The target is a sigma-70 family RNA polymerase sigma factor, or possibly one domain of it.

Target sequence: MKVYDFTVPELNYFRTYCNFTDEERALFEYRAKNYPLEYCAELMNVSVSTAKRLSRKVNNKIIRVC

Starting nanobody, numbered sequentially like the target: QVQLVESGGGLVQAGGSLRLSCVVSGSSSRILISGWYRQAPGKQRELVAAIILRGFTIYVDSVKGRFTISKDNAKKTVYLQMNSLKPEDTADYFCNLKIVEDEEDQVWGQGTQVTVSS

Every structure and outcome here is a model's prediction, and none has been checked by experiment.

We begin with L32→Q and I33→K in the nanobody's CDR1. L32 rests against the target's I63 and C66, and I33 against its F6, E10 and F14. For this variant, the predicted strength of binding shrinks. No reliable pose emerges, but putting polar groups into a largely hydrophobic contact is a plausible cause. The starting design remains the running best.

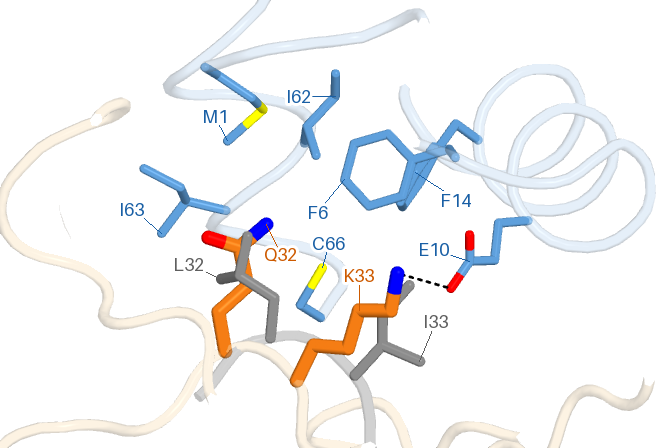
L32→Q and I33→K near target F6, E10, F14, I63 and C66, with old side chains gray, new ones orange and target residues blue. In every panel, a dashed line is a polar contact in that particular model; only those that persist from model to model count as bonds in the text.

Next come F56→Y in CDR2 and D105→P in CDR3. F56 lies against target Y13, while D105 touches target K2, hydrogen-bonds to its backbone and sits near the like charge of target D5. The variant is predicted to bind the target better, and becomes the running best. Y56 keeps the aromatic contact, and P105 still touches K2, without the hydrogen bond. Relief of charge repulsion may be the gain, though the tyrosine could also contribute.

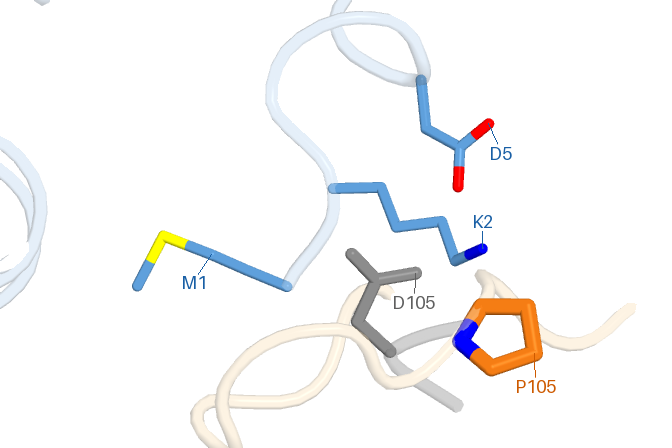
D105→P beside target M1, K2 and D5.

E101→W and P105→N both alter CDR3, where E101 makes a main-chain hydrogen bond with target M1 and P105 leans on target K2. Together they likely disfavor complex formation. The model cannot place this variant with confidence. Losing proline's rigidity or adding a bulky indole might unsettle the loop, and we keep neither mutation.

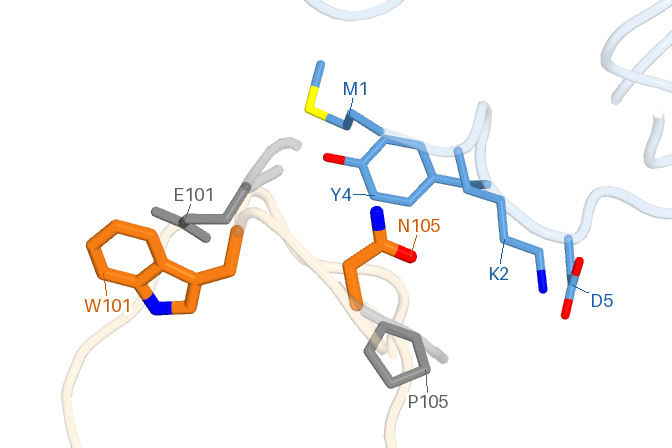
E101→W and P105→N with target M1, K2, Y4 and D5.

The V100→M, E101→R variant is built from the running best, in which both of these CDR3 residues pair with the backbone of target M1 and V100 also touches target I63. Toward the target, it is the weaker binder in the prediction. M100 still reaches I63, but R101 finds no lasting partner and neither holds M1. The lost backbone pairing suggests that the loop has shifted.

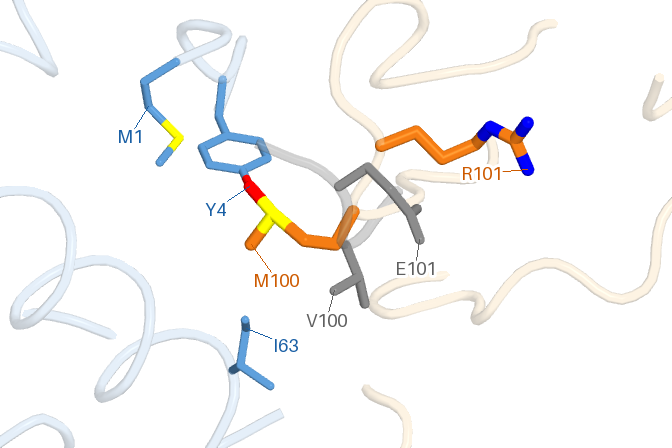
V100→M and E101→R with target M1, Y4 and I63.

Now take I33→L in CDR1 with A50→M in CDR2. I33 sits against target F6, E10 and F14, and A50 only grazes target E10. Under this variant, interaction with the target is expected to be strongly disfavored. There is no dependable pose to inspect. Methionine may be too long for the space alanine occupies, or leucine may fit poorly where the branched isoleucine sat.

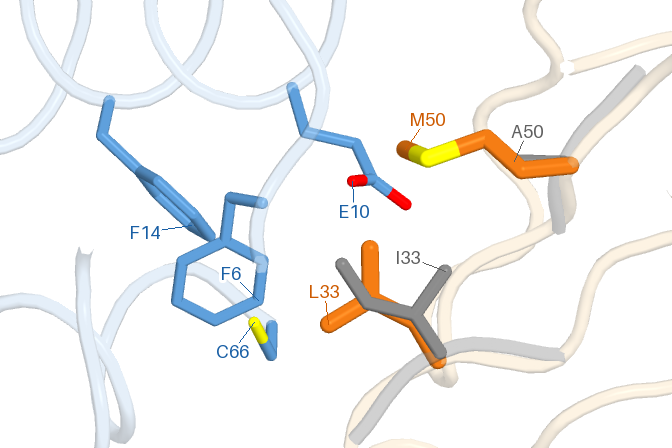
I33→L and A50→M near target F6, E10, F14 and C66.

I52→T and L53→S change neighbors in CDR2. Both old side chains contact C66, the last residue of the target chain, and I52 also meets target Y13. For this variant, the computed strength of binding grows substantially, making it the running best. T52 retains both partners, and S53 forms a main-chain hydrogen bond with C66. Elsewhere, the binder's I33 trades F14 for C66, and its I58 gains Y13. The smaller, polar pair probably lets the loop settle closer around the end of the target chain, though their shares cannot be separated.

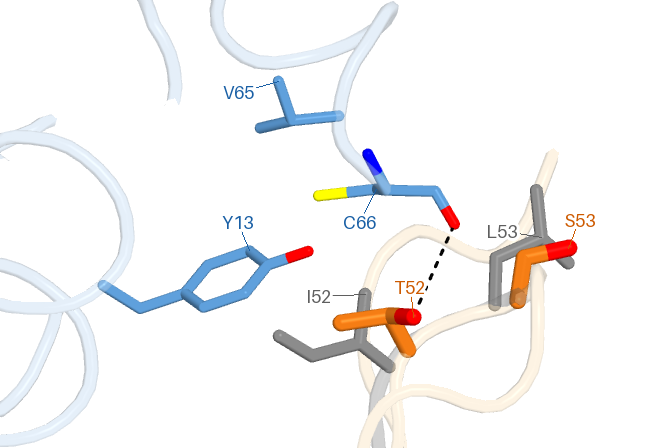
I52→T and L53→S beside target Y13, V65 and C66.

The next design combines L32→E in CDR1 with K98→S in CDR3. L32 covers target I63 and C66, while K98 lies along target F6 and forms a salt bridge with target E10. The variant is predicted to bind the target much worse, and yields no trustworthy pose. Chemically, it puts a charge against a hydrophobic patch and removes E10's positive partner, and either could be costly.

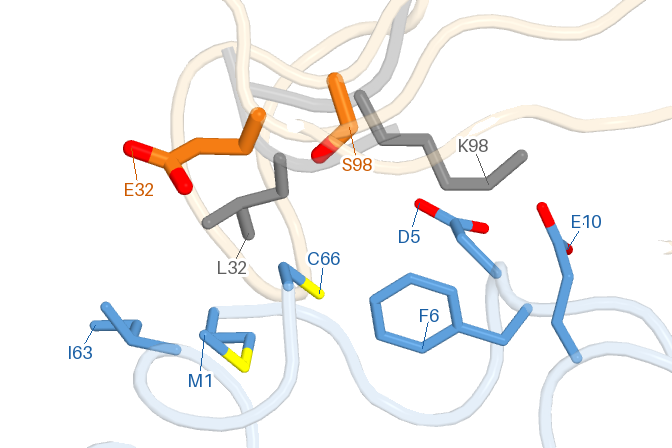
L32→E and K98→S, laid onto the earlier design's pose, with target M1, D5, F6, E10, I63 and C66.

R30→I in CDR1 and D102→Y in CDR3 act at the rim, where R30 brushes target I63 and D102 brushes target M1 and K2. The pair likely disfavors complex formation. I30 makes no persistent contact, and Y102 hardly reaches K2. Contacts this faint do not explain the decline.

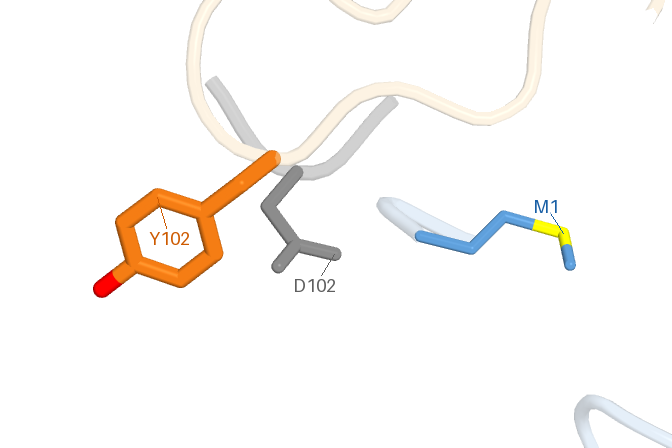
D102→Y beside target M1.

The T52→Y, K98→L variant is made from the running best, where T52 touches target Y13 and C66 and K98 meets target F6 and E10. It comes out as much the weaker binder in the model. Y52 adds target F14 to its contacts, and L98 touches M1 and F6, but the salt bridge is gone. The binder's I33 also loses E10, its Y37 loses T7 and its I58 loses Y13. The new hydrophobic contacts apparently cannot make up for the missing charge pair and the loosened fit.

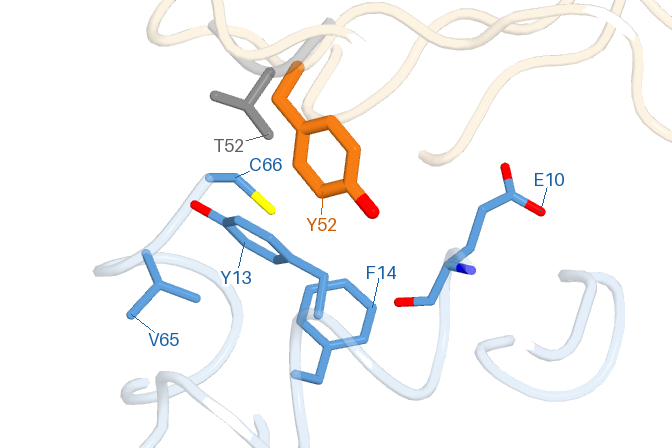
T52→Y among target E10, Y13, F14, V65 and C66.

T52→R and R54→K return to CDR2. T52 sits against target Y13 and C66, and R54 hydrogen-bonds to the backbone of target R64 and C66 while resting on the latter. Under this variant, interaction with the target is predicted to be heavily disfavored. No convincing pose is found. I suspect the long, charged arginine in threonine's small space more than the conservative change at 54, but this design cannot distinguish them.

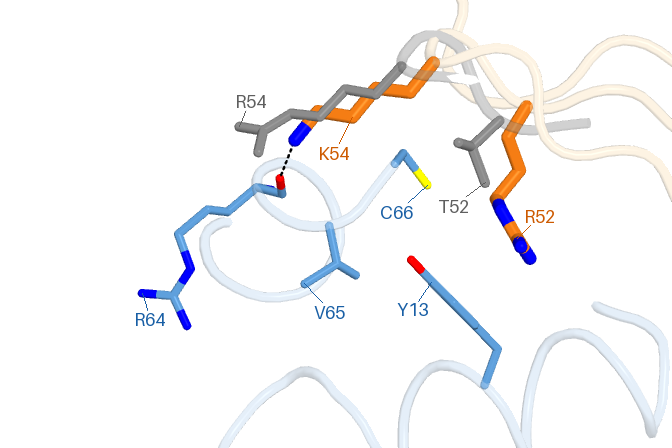
T52→R and R54→K near target Y13, R64, V65 and C66.

With L32→I and S53→G, we alter the CDR1 leucine that contacts target I63 and C66 and the CDR2 serine that pairs with C66's backbone. The modelled strength of binding shrinks sharply. I32 keeps C66 but exchanges I63 for target Y4, and G53 scarcely contacts C66. CDR3 rearranges too: I99 and P105 engage Y4, while E103 and Q106 let go of target K2 and D5. Glycine's flexibility may loosen CDR2, and even an isomer of leucine may seat CDR1 differently.

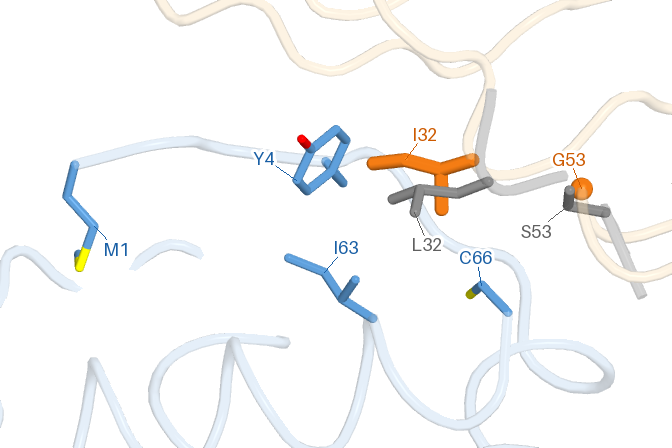
L32→I and S53→G with target M1, Y4, I63 and C66.

Next, A50→G accompanies K98→L. A50 is just within reach of target E10, and K98 pairs with that glutamate while lying on target F6. The variant is expected to bind the target far worse. The nanobody adopts a different pose, with L98 against target Y13 and G50 making no stable contact. Both designs carrying L98 do badly, which suggests that the lysine helps fix the binder's orientation.

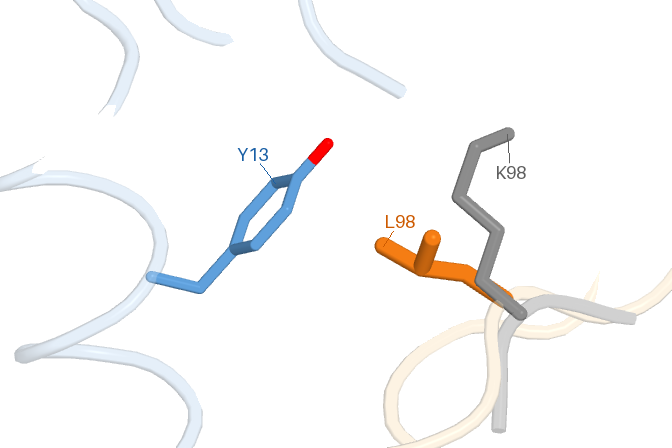
K98→L with target Y13, the old binder laid onto the new pose.

K98→F and E101→L make CDR3 more hydrophobic. K98 contacts target F6 and E10, whereas E101 now only skims target M1. These mutations likely disfavor complex formation, and by a wide margin. The pose is too uncertain to read. A phenyl ring might suit F6 in principle, but it cannot answer E10's charge.

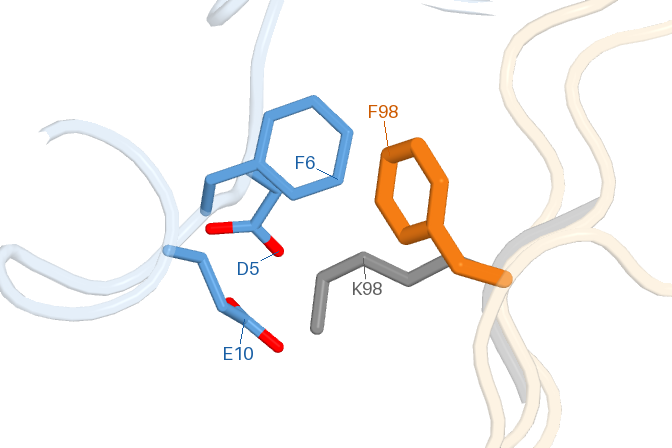
K98→F near target D5, F6 and E10.

The I58→E, K98→R variant starts from the running best, with I58 in CDR2 lying across target P9, E10 and Y13 and K98 salt-bridged to E10. It is predicted to be the weaker binder by far. R98 preserves the salt bridge and F6 contact and adds a hydrogen bond to the backbone of target D5, but E58 only grazes P9. The binder's I33, E103 and Q106 lose F6, K2 and D5, respectively. A carboxylate near E10, replacing a hydrophobic contact, seems the likelier problem, although the bulkier arginine may also displace its neighbors.

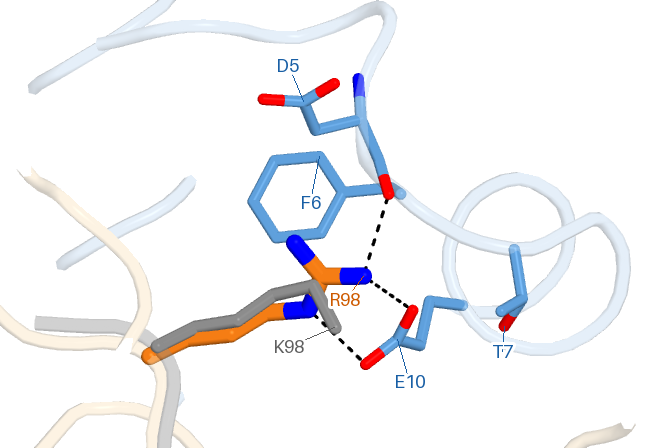
K98→R with target D5, F6, T7 and E10.

T52→I restores the starting residue, here alongside Y56→L. Both T52 and Y56 touch target Y13, and T52 also touches target C66. Under this variant, interaction with the target is computed to be disfavored. The new side chains keep those partners, yet the binder's I33 loses C66, R54 loses its main-chain bond to C66, and I58 loses Y13. This partly undoes the gains that arrived with T52 and S53, consistent with 52 needing to be small, though losing the ring at 56 may matter too.

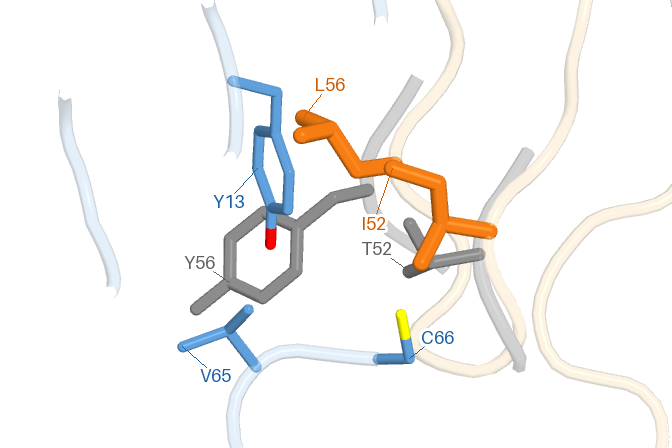
T52→I and Y56→L beside target Y13, V65 and C66.

A50→V and I58→V enlarge one CDR2 side chain and shorten another. A50 makes marginal contact with target E10, and I58 spans target P9, E10 and Y13. For this variant, the predicted strength of binding falls steeply. V50 now presses on E10, while V58 reaches only P9. Valine seems too short to cover this patch from 58, and at 50 it may crowd the glutamate that K98 pairs with.

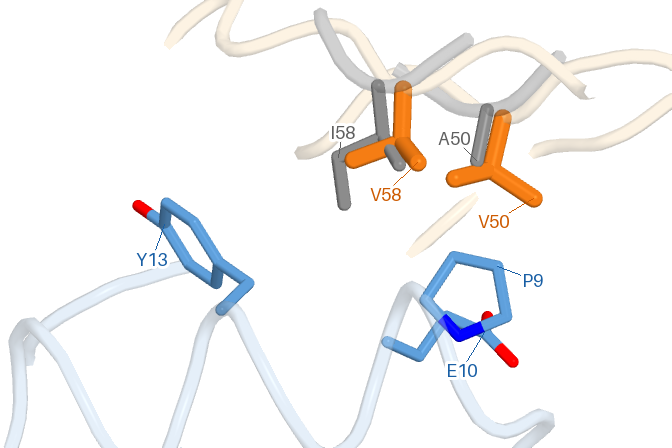
A50→V and I58→V with target P9, E10 and Y13.

Then come I58→Y in CDR2 and E103→D in CDR3. I58 covers target P9, E10 and Y13, and E103 makes a backbone hydrogen bond with target K2. The variant binds the target worse in the model. Y58 retains only P9, and D103 has little contact with K2. Since smaller, larger and charged replacements at 58 all lose E10 and Y13, isoleucine's shape appears to matter.

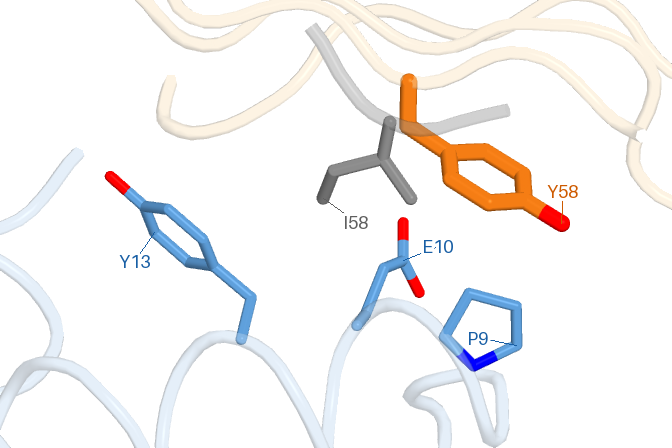
I58→Y with target P9, E10 and Y13.

R54→K is now paired with V100→S. In CDR2, R54 bonds to the backbone of target R64 and C66, and in CDR3, V100 touches target I63. The combination likely favors complex formation, and becomes the running best. K54 and S100 keep those contacts. The binder's L32 now reaches target M1, and I99 and E101 pair with M1's backbone, while T52 gives up Y13 and E103 its bond to K2. A small serine may let CDR3 align with the start of the target chain, though neither mutation is tried alone. Lysine's success here also points to R52 as the earlier liability.

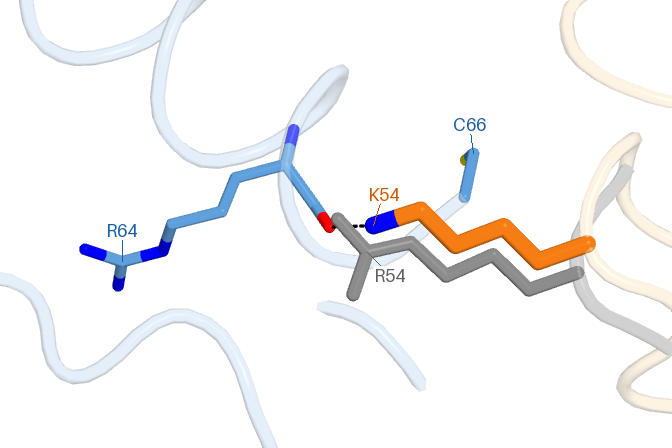
R54→K beside target R64 and C66.

This is the best design overall, carrying I52→T, L53→S, R54→K, F56→Y, V100→S and D105→P. It is predicted to bind far better than the starting nanobody, with a confidently modelled interface.

Final sequence: QVQLVESGGGLVQAGGSLRLSCVVSGSSSRILISGWYRQAPGKQRELVAAITSKGYTIYVDSVKGRFTISKDNAKKTVYLQMNSLKPEDTADYFCNLKISEDEEPQVWGQGTQVTVSS

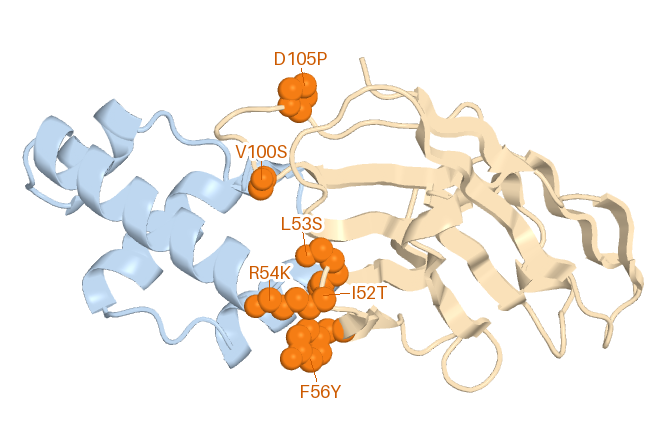
The whole final complex, with the target pale blue, the binder pale orange and the side chains that differ from the start as orange spheres.

The predictions favor a binder that holds both ends of this target chain and the helical face carrying P9, E10 and Y13. At the C-terminal end, they favor small polar residues at binder positions 52 and 53, which hydrogen-bond to the backbone of target C66, with K54 bonding to the backbone of R64 and C66. The binder's L32 and I33 supply hydrophobic cover, both on C66 and L32 also on I63 and M1. Along the helix, the preference is for lysine at 98 to pair with target E10 and lie on F6, isoleucine at 58 across P9, E10 and Y13, an aromatic ring at 56 against Y13, and alanine at 50. Framework residues Y37 and L47 rest on target T7, though neither is varied.

At the N-terminal end, the favored CDR3 pairs its backbone with target M1 through I99, E101 and E103, and has a small residue at 100 and proline at 105. Its D102, E103 and Q106 make polar contacts with target N59, R31 and D5, respectively. The predictions argue against bulk at 50 and 52, glycine at 53, polar or charged replacements at 32 and 33, acidic groups facing target D5 or E10, and giving up the lysine at 98. Because all the mutations come in pairs, these preferences are inferences, firmest where several designs agree.